Biochemist: A tryptophan lies on a strand of this target, in a site that also offers several arginines. The protein belongs to the nuclear transport factor 2 family and comes from Longimicrobium sp., and the binder is a nanobody.

The target sequence is: MTRILLILLALAVTAPADARAQAAAEDSVRAVVVQMFDAMRTRDSASLRSLFTADARLQTAVVRRDGTPSLTTEPVDSFVHAVGAPSEVVWDERVDAWHVRIDGPLAVATVDYSFYAGPQFSHCGIDAFQLFRGTDGWKIFQLTDTRRRTGCPVQPGSSPP

The starting nanobody is: QVQLVESGGSLVQPGGSLRLSCAASGRTSLLKAMGWFRQAPGKEREFVAAIDLSIDDTNYADSAKGRFTLSRDNTKNTVYLQMNSLKPDDTAVYYCAATYGNVFLDKTTFAQYWGQGTQVTVSS

Folding the sequences together gives this model.
């Protein structure tokens, strides 16, 4: 009787802590992605670069106009340079939906995104992230995006004539 | 840093044709899109045509569809605008534009790099 009661109390104590640890880890992963979008909006090249591993890969997966699938690769430093280059409009990438999965030092996150050039909707797609938890926290080592102008959750407003 | 140099602007009669070119130099391997905008006297700059260099997809303003053709050479450092059936309303300074950014060049997007412009005049 007494041994069964102690076992039940131990199980009850551990369940909330496990759920909170899972939620905190997922929040930490989402924070890295949010920091990337914040760095894009503020053109903060240094903060942006710090979110990636040294050997991170950036790719774009699209279907060309002729129907041919294409997968292109870009160096992280090219993306960092593009973010830091002068522009009259803010690059504002917004999250429409999250999906996060964590297994030890690996996080996989997908983001349904809507991209705004200043106040104007530009395009939507999916960002697919892979992150590694090192001694300095979560860092992006793979990011692949898609881009489309149809089937987006945001409809472009009518332009005045 | 990227430099864009337009050429080919001229005086032509209505119904005529003209070919504009834009040569890019500098860090051109990082460019994501190139295209053309135009500005008539007293009007705002407006989008004409652009190509997404990652997917080879082209986009045209309604005023250009069916009359203008955007193309590029095999080196991807030069884009061309073939303009046919020219109208007086096509009279403008034509600007080459380019960006590194993860954005499409279109009527809603500013480019990061601009050429100096080339004058196109269509008059009888």
């Amino acid at each position: 009787m007494t041994r069964i009661l102690l076992i039940l109390l131990a199980l009850a104590v551990t369940a909330p802590a496990d759920a909170r640890a899972q939620a905190a880890a997922e929040d930490s992963v989402r924070a890295v992605v949010v920091q990337m979008f914040d760095a894009m909006r503020t053109r903060d090249s240094a903060s942006l670069r710090s979110l990636f591993t040294a050997d991170a890969r950036l790719q774009t997966a699209v279907v060309r106009r002729d129907g041919t699938p294409s997968l292109t690769t870009e160096p992280v430093d090219s993306f960092v340079h593009a973010v830091g280059a002068p522009s009259e409009v803010v690059w504002d990438e917004r999250v429409d939906a999250w999906h996060v999965r964590i297994d030890g030092p690996l996080a996989v996150a997908t983001v349904d995104y809507s991209f705004y050039a200043g106040p104007q909707f530009s395009h939507c797609g999916i960002d697919a992230f892979q992150l590694f938890r090192g001694t300095d926290g979560w860092k992006i080592f793979q990011l692949t995006d898609t881009r489309r102008r149809t089937g987006c959750p945001v409809q472009p407003g009518s332009s005045p004539p | 840093q990227v430099q864009l140099v337009e050429s080919g602007g001229s005086l032509v009669q209505p119904g005529g044709s003209l070919r504009l070119s834009c040569a890019a130099s500098g860090r051109t391997s990082l460019l994501k899109a190139m295209g053309w905008f135009r500005q008539a006297p007293g009007k705002e700059r407006e989008f004409v045509a652009a190509i997404d260099l990652s997917i080879d997809d082209t986009n045209y303003a309604d005023s250009a569809k069916g009359r203008f053709t955007l193309s590029r050479d095999n080196t991807k450092n030069t884009v061309y605008l073939q303009m046919n059936s020219l109208k007086p309303d096509d009279t403008a300074v034509y600007y080459c534009a380019a960006t590194y950014g993860n954005v499409f060049l279109d009527k809603t997007t500013f480019a990061q790099y601009w050429g100096q412009g080339t004058q196109v005049t269509v008059s009888s």

How are mutants judged?

Structural biologist: Each is made from the best design so far, the incumbent, and compared with it. All structures are computer models, and effects on binding are predicted from them, not measured. Numbering runs sequentially along each chain, without an antibody scheme.

Biochemist: Take D57S/Q112K. In the nanobody, Asp57 of CDR2 grazes the target's Arg65, while Gln112 of CDR3 rests on target Trp91 and hydrogen-bonds to the Ala82 backbone. What happens?

Structural biologist: The mutant ranks below the starting design. It has no reliable modelled pose, so contacts cannot tell us which mutation is responsible.

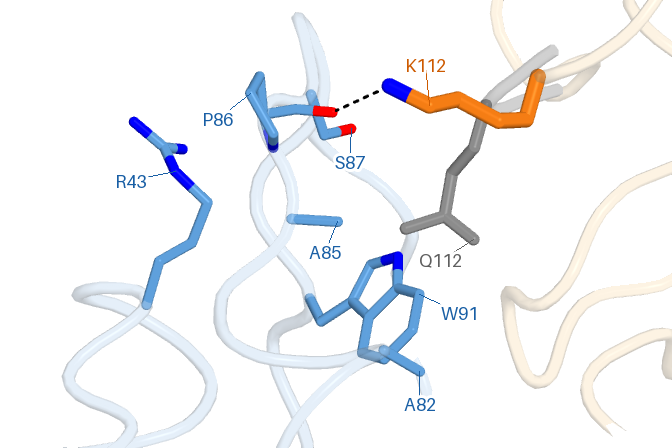
Q112K is shown near target Ala82 and Trp91, with the old side chain gray, the new one orange and target residues blue. Each close-up shows one of several predicted models, with close polar atoms joined by dashes; only those that persist from model to model count as bonds in the text.

Biochemist: What about F110S/Q112L? It replaces the same glutamine along with CDR3's Phe110, which leans on target Val89.

Structural biologist: That also scores below the start, and its placement is uncertain. Losing an aromatic ring or a hydrogen-bonding amide could matter, but both go at once.

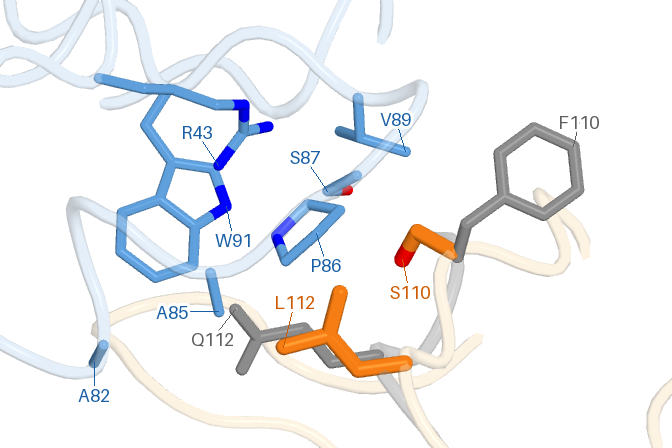
F110S and Q112L appear with target Ala82, Val89 and Trp91.

Biochemist: And Y100N/D106N, both in CDR3? Tyr100 lies against target His81 and Ala82, and Asp106 forms a salt bridge with target Arg149.

Structural biologist: It ranks worse, so the start remains the incumbent. No dependable pose emerges. The cost may come from the ring that covered the target's helix, the charge pair, or both.

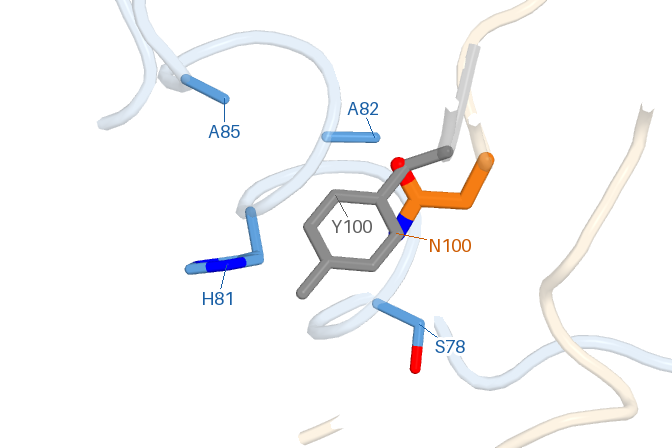
Y100N is drawn beside target His81 and Ala82.

Biochemist: S54G/G101A changes two small residues. Ser54 in CDR2 brushes target Arg64, Thr72 and Arg147, and Gly101 in CDR3 just reaches target Ala82 and Trp91.

Structural biologist: This mutant scores above the start and becomes the incumbent. Ala101 now sits against Trp91, while Gly54 only skims Thr72. The nanobody's Asn102 gains a hydrogen bond to target Thr60, and its Val103 meets target His123. A methyl group against the indole is a plausible benefit, though neither mutation is tested alone.

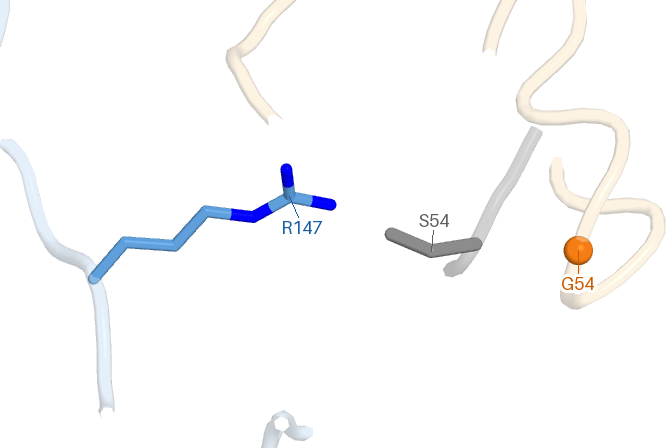
S54G is shown with target Arg147.

Biochemist: How does K32N fare? Lys32, in CDR1, has a salt bridge to target Glu74.

Structural biologist: It ranks far lower, and the complex cannot be modelled with confidence. Asparagine is shorter and neutral, so the likely cause is the loss of that charge pair.

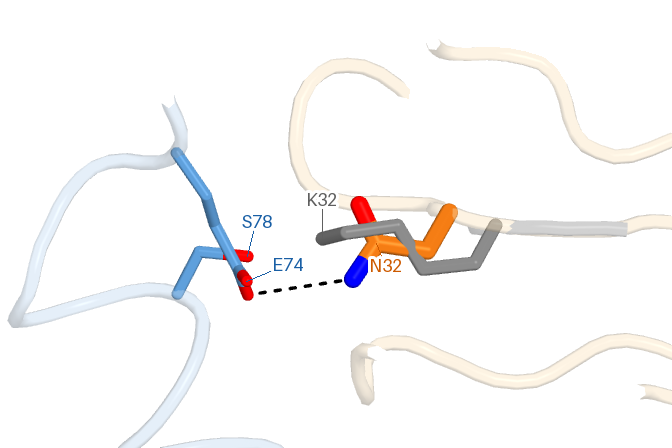
K32N appears near target Glu74 and Ser78.

Biochemist: What does Y100A do? In the incumbent, the tyrosine covers target His81, Ala82 and Ala85.

Structural biologist: The mutant scores far below the incumbent, with no trustworthy pose. This time the tyrosine is the only change. Its broad ring probably supplies packing along the end of the helix that a methyl group cannot.

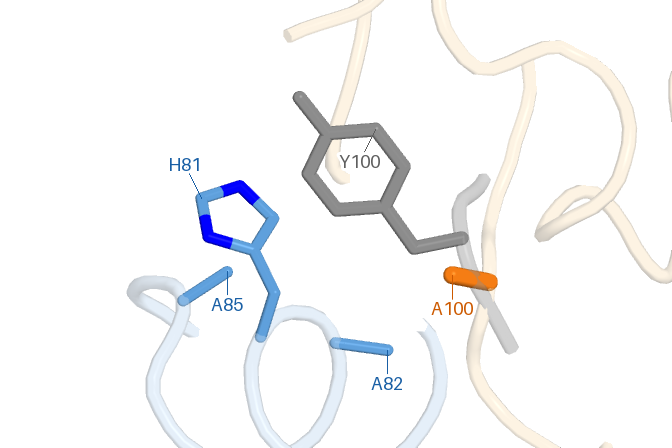
Y100A is drawn with target His81, Ala82 and Ala85.

Biochemist: Consider V103L/F104R in CDR3. Val103 touches target Phe115 and His123, and Phe104 lies against target His123, Arg147 and Arg149.

Structural biologist: That pair ranks worse. Leu103 keeps only the Phe115 contact, and Arg104 brings positive charge close to target Arg65 and Arg149. Repulsion is a reasonable explanation, although the leucine may contribute.

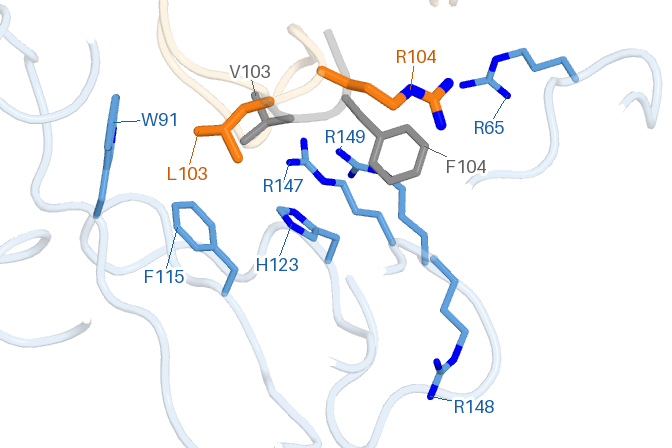
V103L and F104R are shown among target Arg65, Phe115, His123 and Arg149.

Biochemist: And Q112E? In the incumbent, Gln112 hydrogen-bonds to the backbone of target Pro86.

Structural biologist: It ranks far higher and is carried forward. Glu112 hydrogen-bonds to target Ser87 and Trp91 and nestles against Val89 and Trp91. A carboxylate can accept bonds from both a hydroxyl and an indole NH, which may explain the fit. Other contacts shift too: the nanobody's Tyr100 reaches Trp91, its Phe110 meets target Ser122, and its Phe104 backbone bonds to target Arg149, while its Asn102 loses hydrogen bonds to target Thr60 and Arg147.

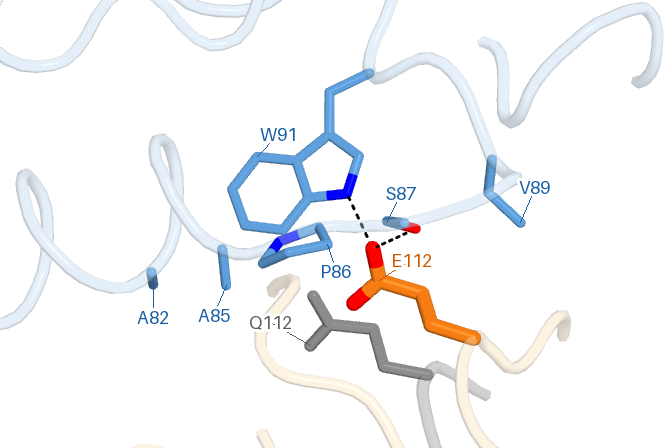
Q112E appears with target Pro86, Ser87, Val89 and Trp91.

Biochemist: What about F104Y/K107N? Phe104 now lies along target Arg147, Arg148 and Arg149, while Lys107, also in CDR3, has no consistent partner.

Structural biologist: This one scores above the incumbent and replaces it. Tyr104 rests on target His123, Arg147 and Arg149 and hydrogen-bonds to the Arg147 backbone. Asn107 merely grazes target Gln120 and Pro161. The nanobody's Asn102 gains bonds to His123 and Arg147, though its Val103 and Thr108 lose bonds to the arginines. The benefit could come from a ring that also hydrogen-bonds, or from less positive charge near a basic loop.

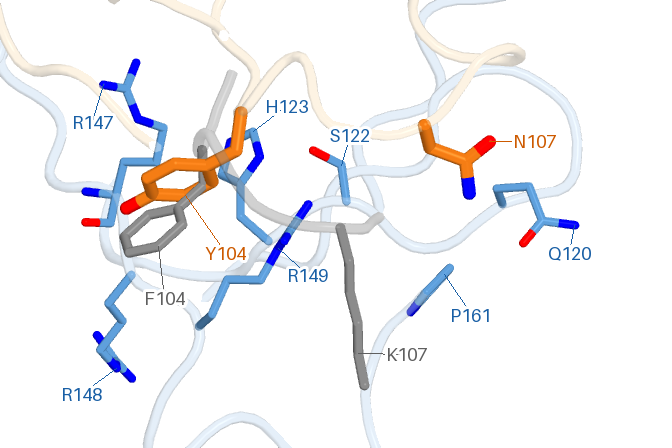
F104Y and K107N are drawn with target Gln120, His123, Arg147 and Arg149.

Biochemist: How about K32V/D57W? Lys32 still pairs with target Glu74, and Asp57 now lies against target Arg64 and Arg65, bonding to the latter's backbone.

Structural biologist: The mutant ranks far worse. Neither new side chain holds a steady contact, and the nanobody's Arg27 and Asn59 lose their packing against target His81 and Arg65, respectively. Given K32N, the missing salt bridge could be enough, but the bulky tryptophan may add to the damage.

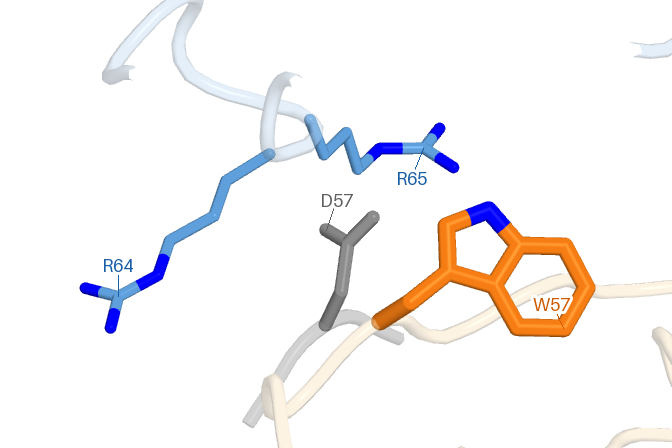
D57W is shown beside target Arg64 and Arg65.

Biochemist: Take N102S/V103I. Asn102 hydrogen-bonds to target Arg147 and, through its own backbone, to His123. Val103 touches target Phe115 and Ser122.

Structural biologist: It scores about level with the incumbent, which stays. Ser102 keeps the Arg147 bond but not the one to His123, while Ile103 adds His123 to valine's contacts. These may be offsetting changes or simply minor ones.

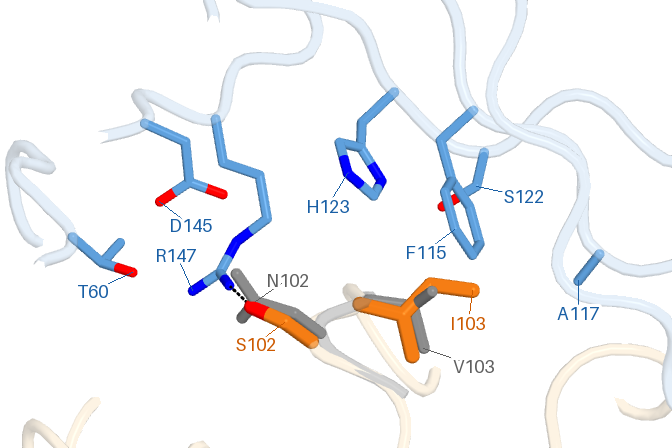
N102S and V103I appear with target Phe115, Ser122, His123 and Arg147.

Biochemist: And V103I/E112Q? Val103 starts from the same contacts. In this incumbent, Glu112 has a salt bridge to target Arg43 as well as its contacts with Ser87, Val89 and Trp91.

Structural biologist: The ranking is essentially unchanged, and neither mutation is kept. Ile103 again adds His123, while Gln112 only rests against Ser87. The nanobody's Asn102 trades its His123 bond for one to target Thr60. After the large gain from Q112E, the contacts do not explain why reversing it costs so little. The isoleucine or the intervening F104Y/K107N may compensate.

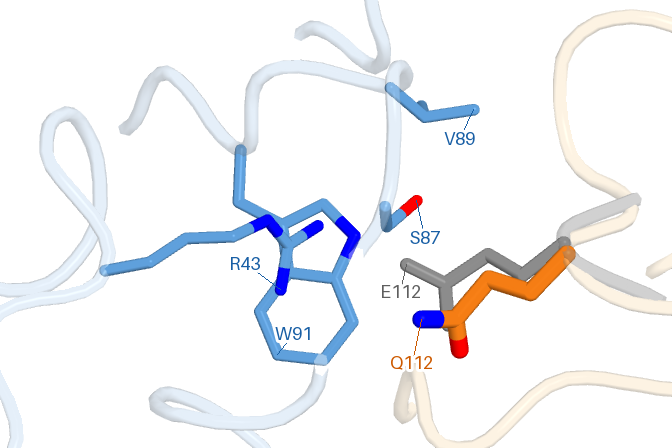
E112Q is drawn with target Arg43, Ser87, Val89 and Trp91.

Biochemist: What of D57E, which lengthens the aspartate lying against target Arg64 and Arg65?

Structural biologist: It ranks about the same, so the aspartate stays. Glu57 preserves both contacts and the bond to the Arg65 backbone, and the nanobody's Tyr113 gains a bond to the backbone of target Pro86. Either acid seems to suit these arginines.

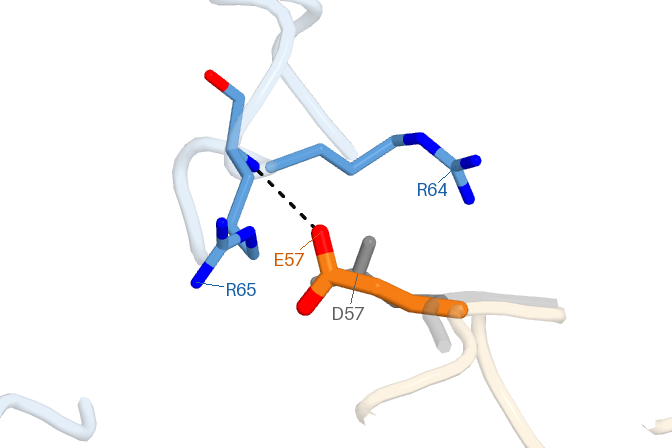
D57E is shown next to target Arg64 and Arg65.

Biochemist: How does A101P do? The alanine sits against target Trp91.

Structural biologist: It scores far below the incumbent. Pro101 touches both Trp91 and target Phe115, so its own contacts do not explain the drop. Elsewhere, the nanobody's Tyr104 loses its bond to the target's Arg147 backbone, and its Gln1 leaves target Pro86. Proline restricts the backbone and lacks an amide hydrogen, which might distort CDR3.

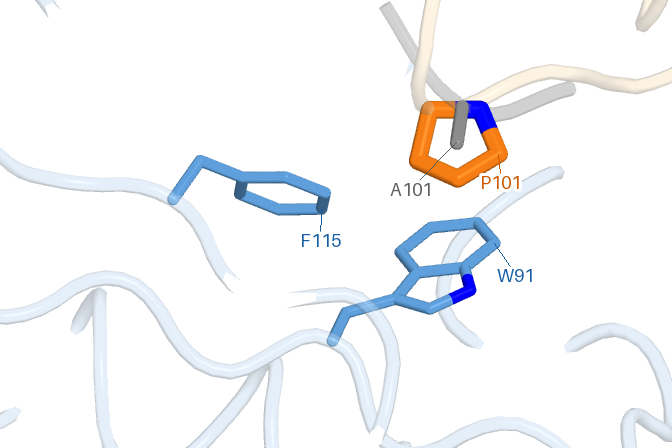
A101P appears beside target Trp91 and Phe115.

Biochemist: Consider Y104D/A111K. Tyr104 lies on target His123, Arg147 and Arg149, and Ala111 in CDR3 hardly reaches target Val89.

Structural biologist: That mutant ranks far lower and yields no reliable pose. An acid might look attractive near arginines, but aspartate gives up the ring's broad surface. The added lysine could also be at fault.

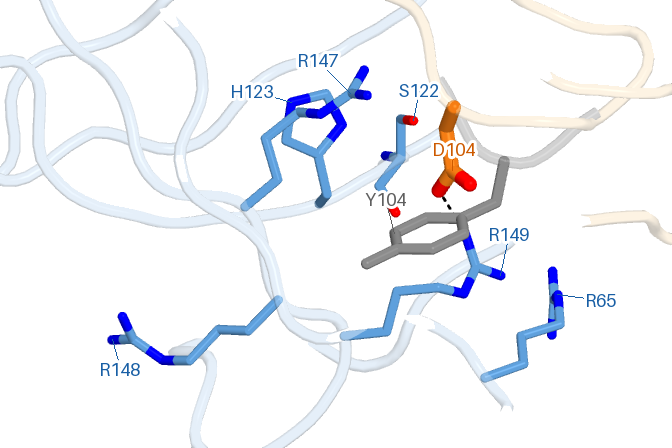
Y104D is drawn among target His123, Arg147 and Arg149.

Biochemist: What about L30P/F110R? Leu30 in CDR1 touches target Ser78 and His81, and Phe110 now lies across target Ala117, Gln120, Phe121 and Ser122.

Structural biologist: It ranks far worse. Pro30 shifts to target Ala82, Arg110 finds no lasting partner, and the nanobody's Arg27 loses its packing against His81. New hydrogen bonds elsewhere, to target Arg149 and Pro86, do not make up for it. Lost aromatic packing and a reshaped CDR1 are both plausible causes.

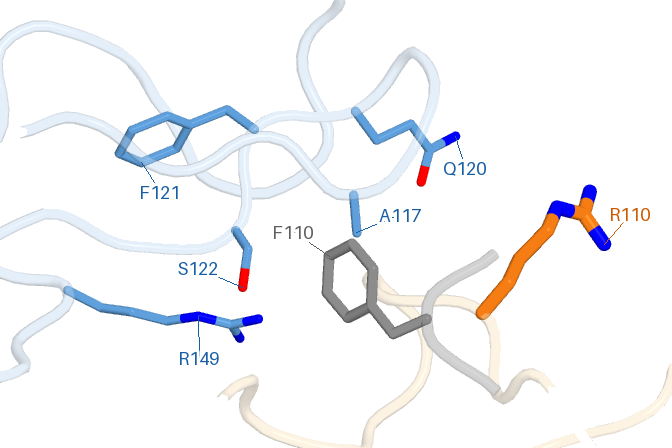
F110R is shown with target Ala117, Gln120, Phe121 and Ser122.

Biochemist: And Y104S/N107Y? It replaces the tyrosine on target His123, Arg147 and Arg149, along with the asparagine that skims target Gln120 and Pro161.

Structural biologist: The mutant scores below the incumbent. Ser104 still touches His123 and Arg149 but loses both the packing and the backbone bond at Arg147, and the nanobody's Asp52 loses its salt bridge to that arginine. Tyr107 settles against Arg149, but a ring there apparently cannot substitute for one at 104.

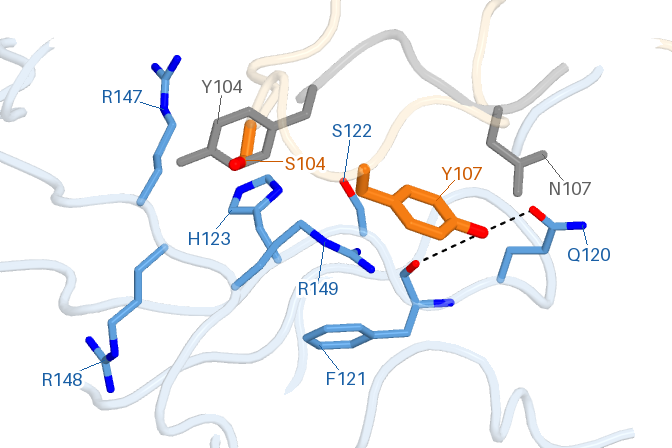
Y104S and N107Y appear with target Gln120, His123, Arg147 and Arg149.

Biochemist: What does E112S do to the glutamate that contacts target Arg43, Ser87, Val89 and Trp91?

Structural biologist: The mutant ranks lower. Ser112 makes no steady contact, and the nanobody also loses Ile55's packing against target Val62 and Asn102's bond to target His123. Serine is probably too short to reach a patch that both glutamate and glutamine can touch.

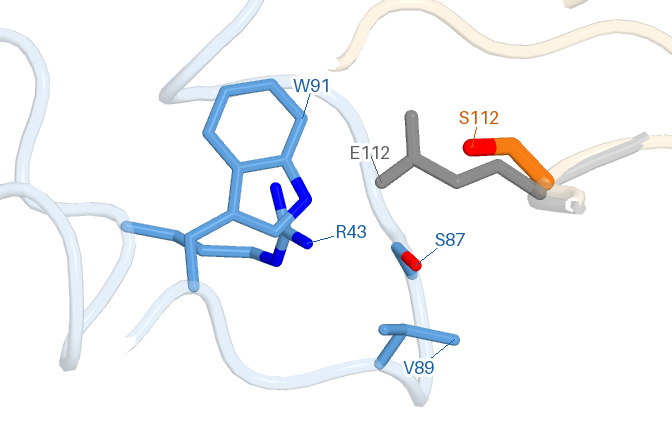
E112S is drawn near target Arg43, Ser87, Val89 and Trp91.

Biochemist: Which design comes out best overall?

Structural biologist: The one carrying S54G/G101A/F104Y/K107N/Q112E. It ranks far above the start, and its interface is predicted with confidence.

Its sequence is: QVQLVESGGSLVQPGGSLRLSCAASGRTSLLKAMGWFRQAPGKEREFVAAIDLGIDDTNYADSAKGRFTLSRDNTKNTVYLQMNSLKPDDTAVYYCAATYANVYLDNTTFAEYWGQGTQVTVSS

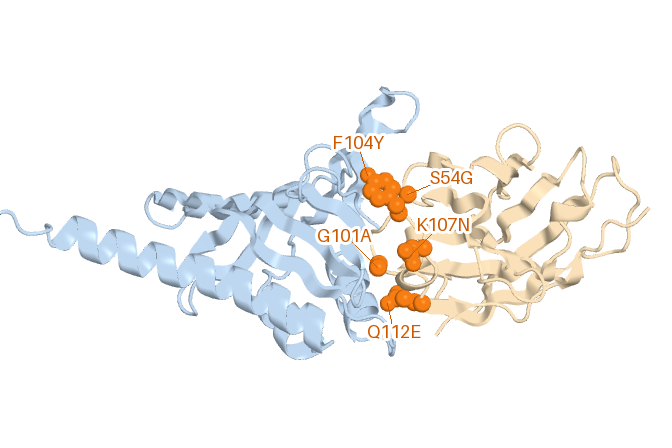
The whole final complex is shown with the target pale blue, the binder pale orange and side chains that differ from the start as orange spheres.

Biochemist: So what does this target want from a binder?

Structural biologist: The predictions favor an aromatic CDR3 supported by well-placed charges. The binder's Tyr100 covers target Ala82, Ala85 and Trp91, and its Lys32 pairs with target Glu74; single mutations argue strongly for both. They also favor a ring at 104 against target His123, Arg147 and Arg149, and another at 110 over target Ala117 and Gln120 to Ser122, though that evidence comes from paired mutations.

Around target Trp91, the preferred design has a small alanine at 101 and a long hydrogen-bond acceptor, glutamate, at 112, with glutamine comparable in one background. Either acid serves at binder position 57, and serine at 102 with isoleucine at 103 is tolerated.

For predicted binding, avoid removing the charge at 32, trimming 100 or 112, or putting proline at 101. Be wary, too, of adding positive charge to CDR3 against this arginine-rich surface: every mutant that does so ranks lower, although each carries a second mutation.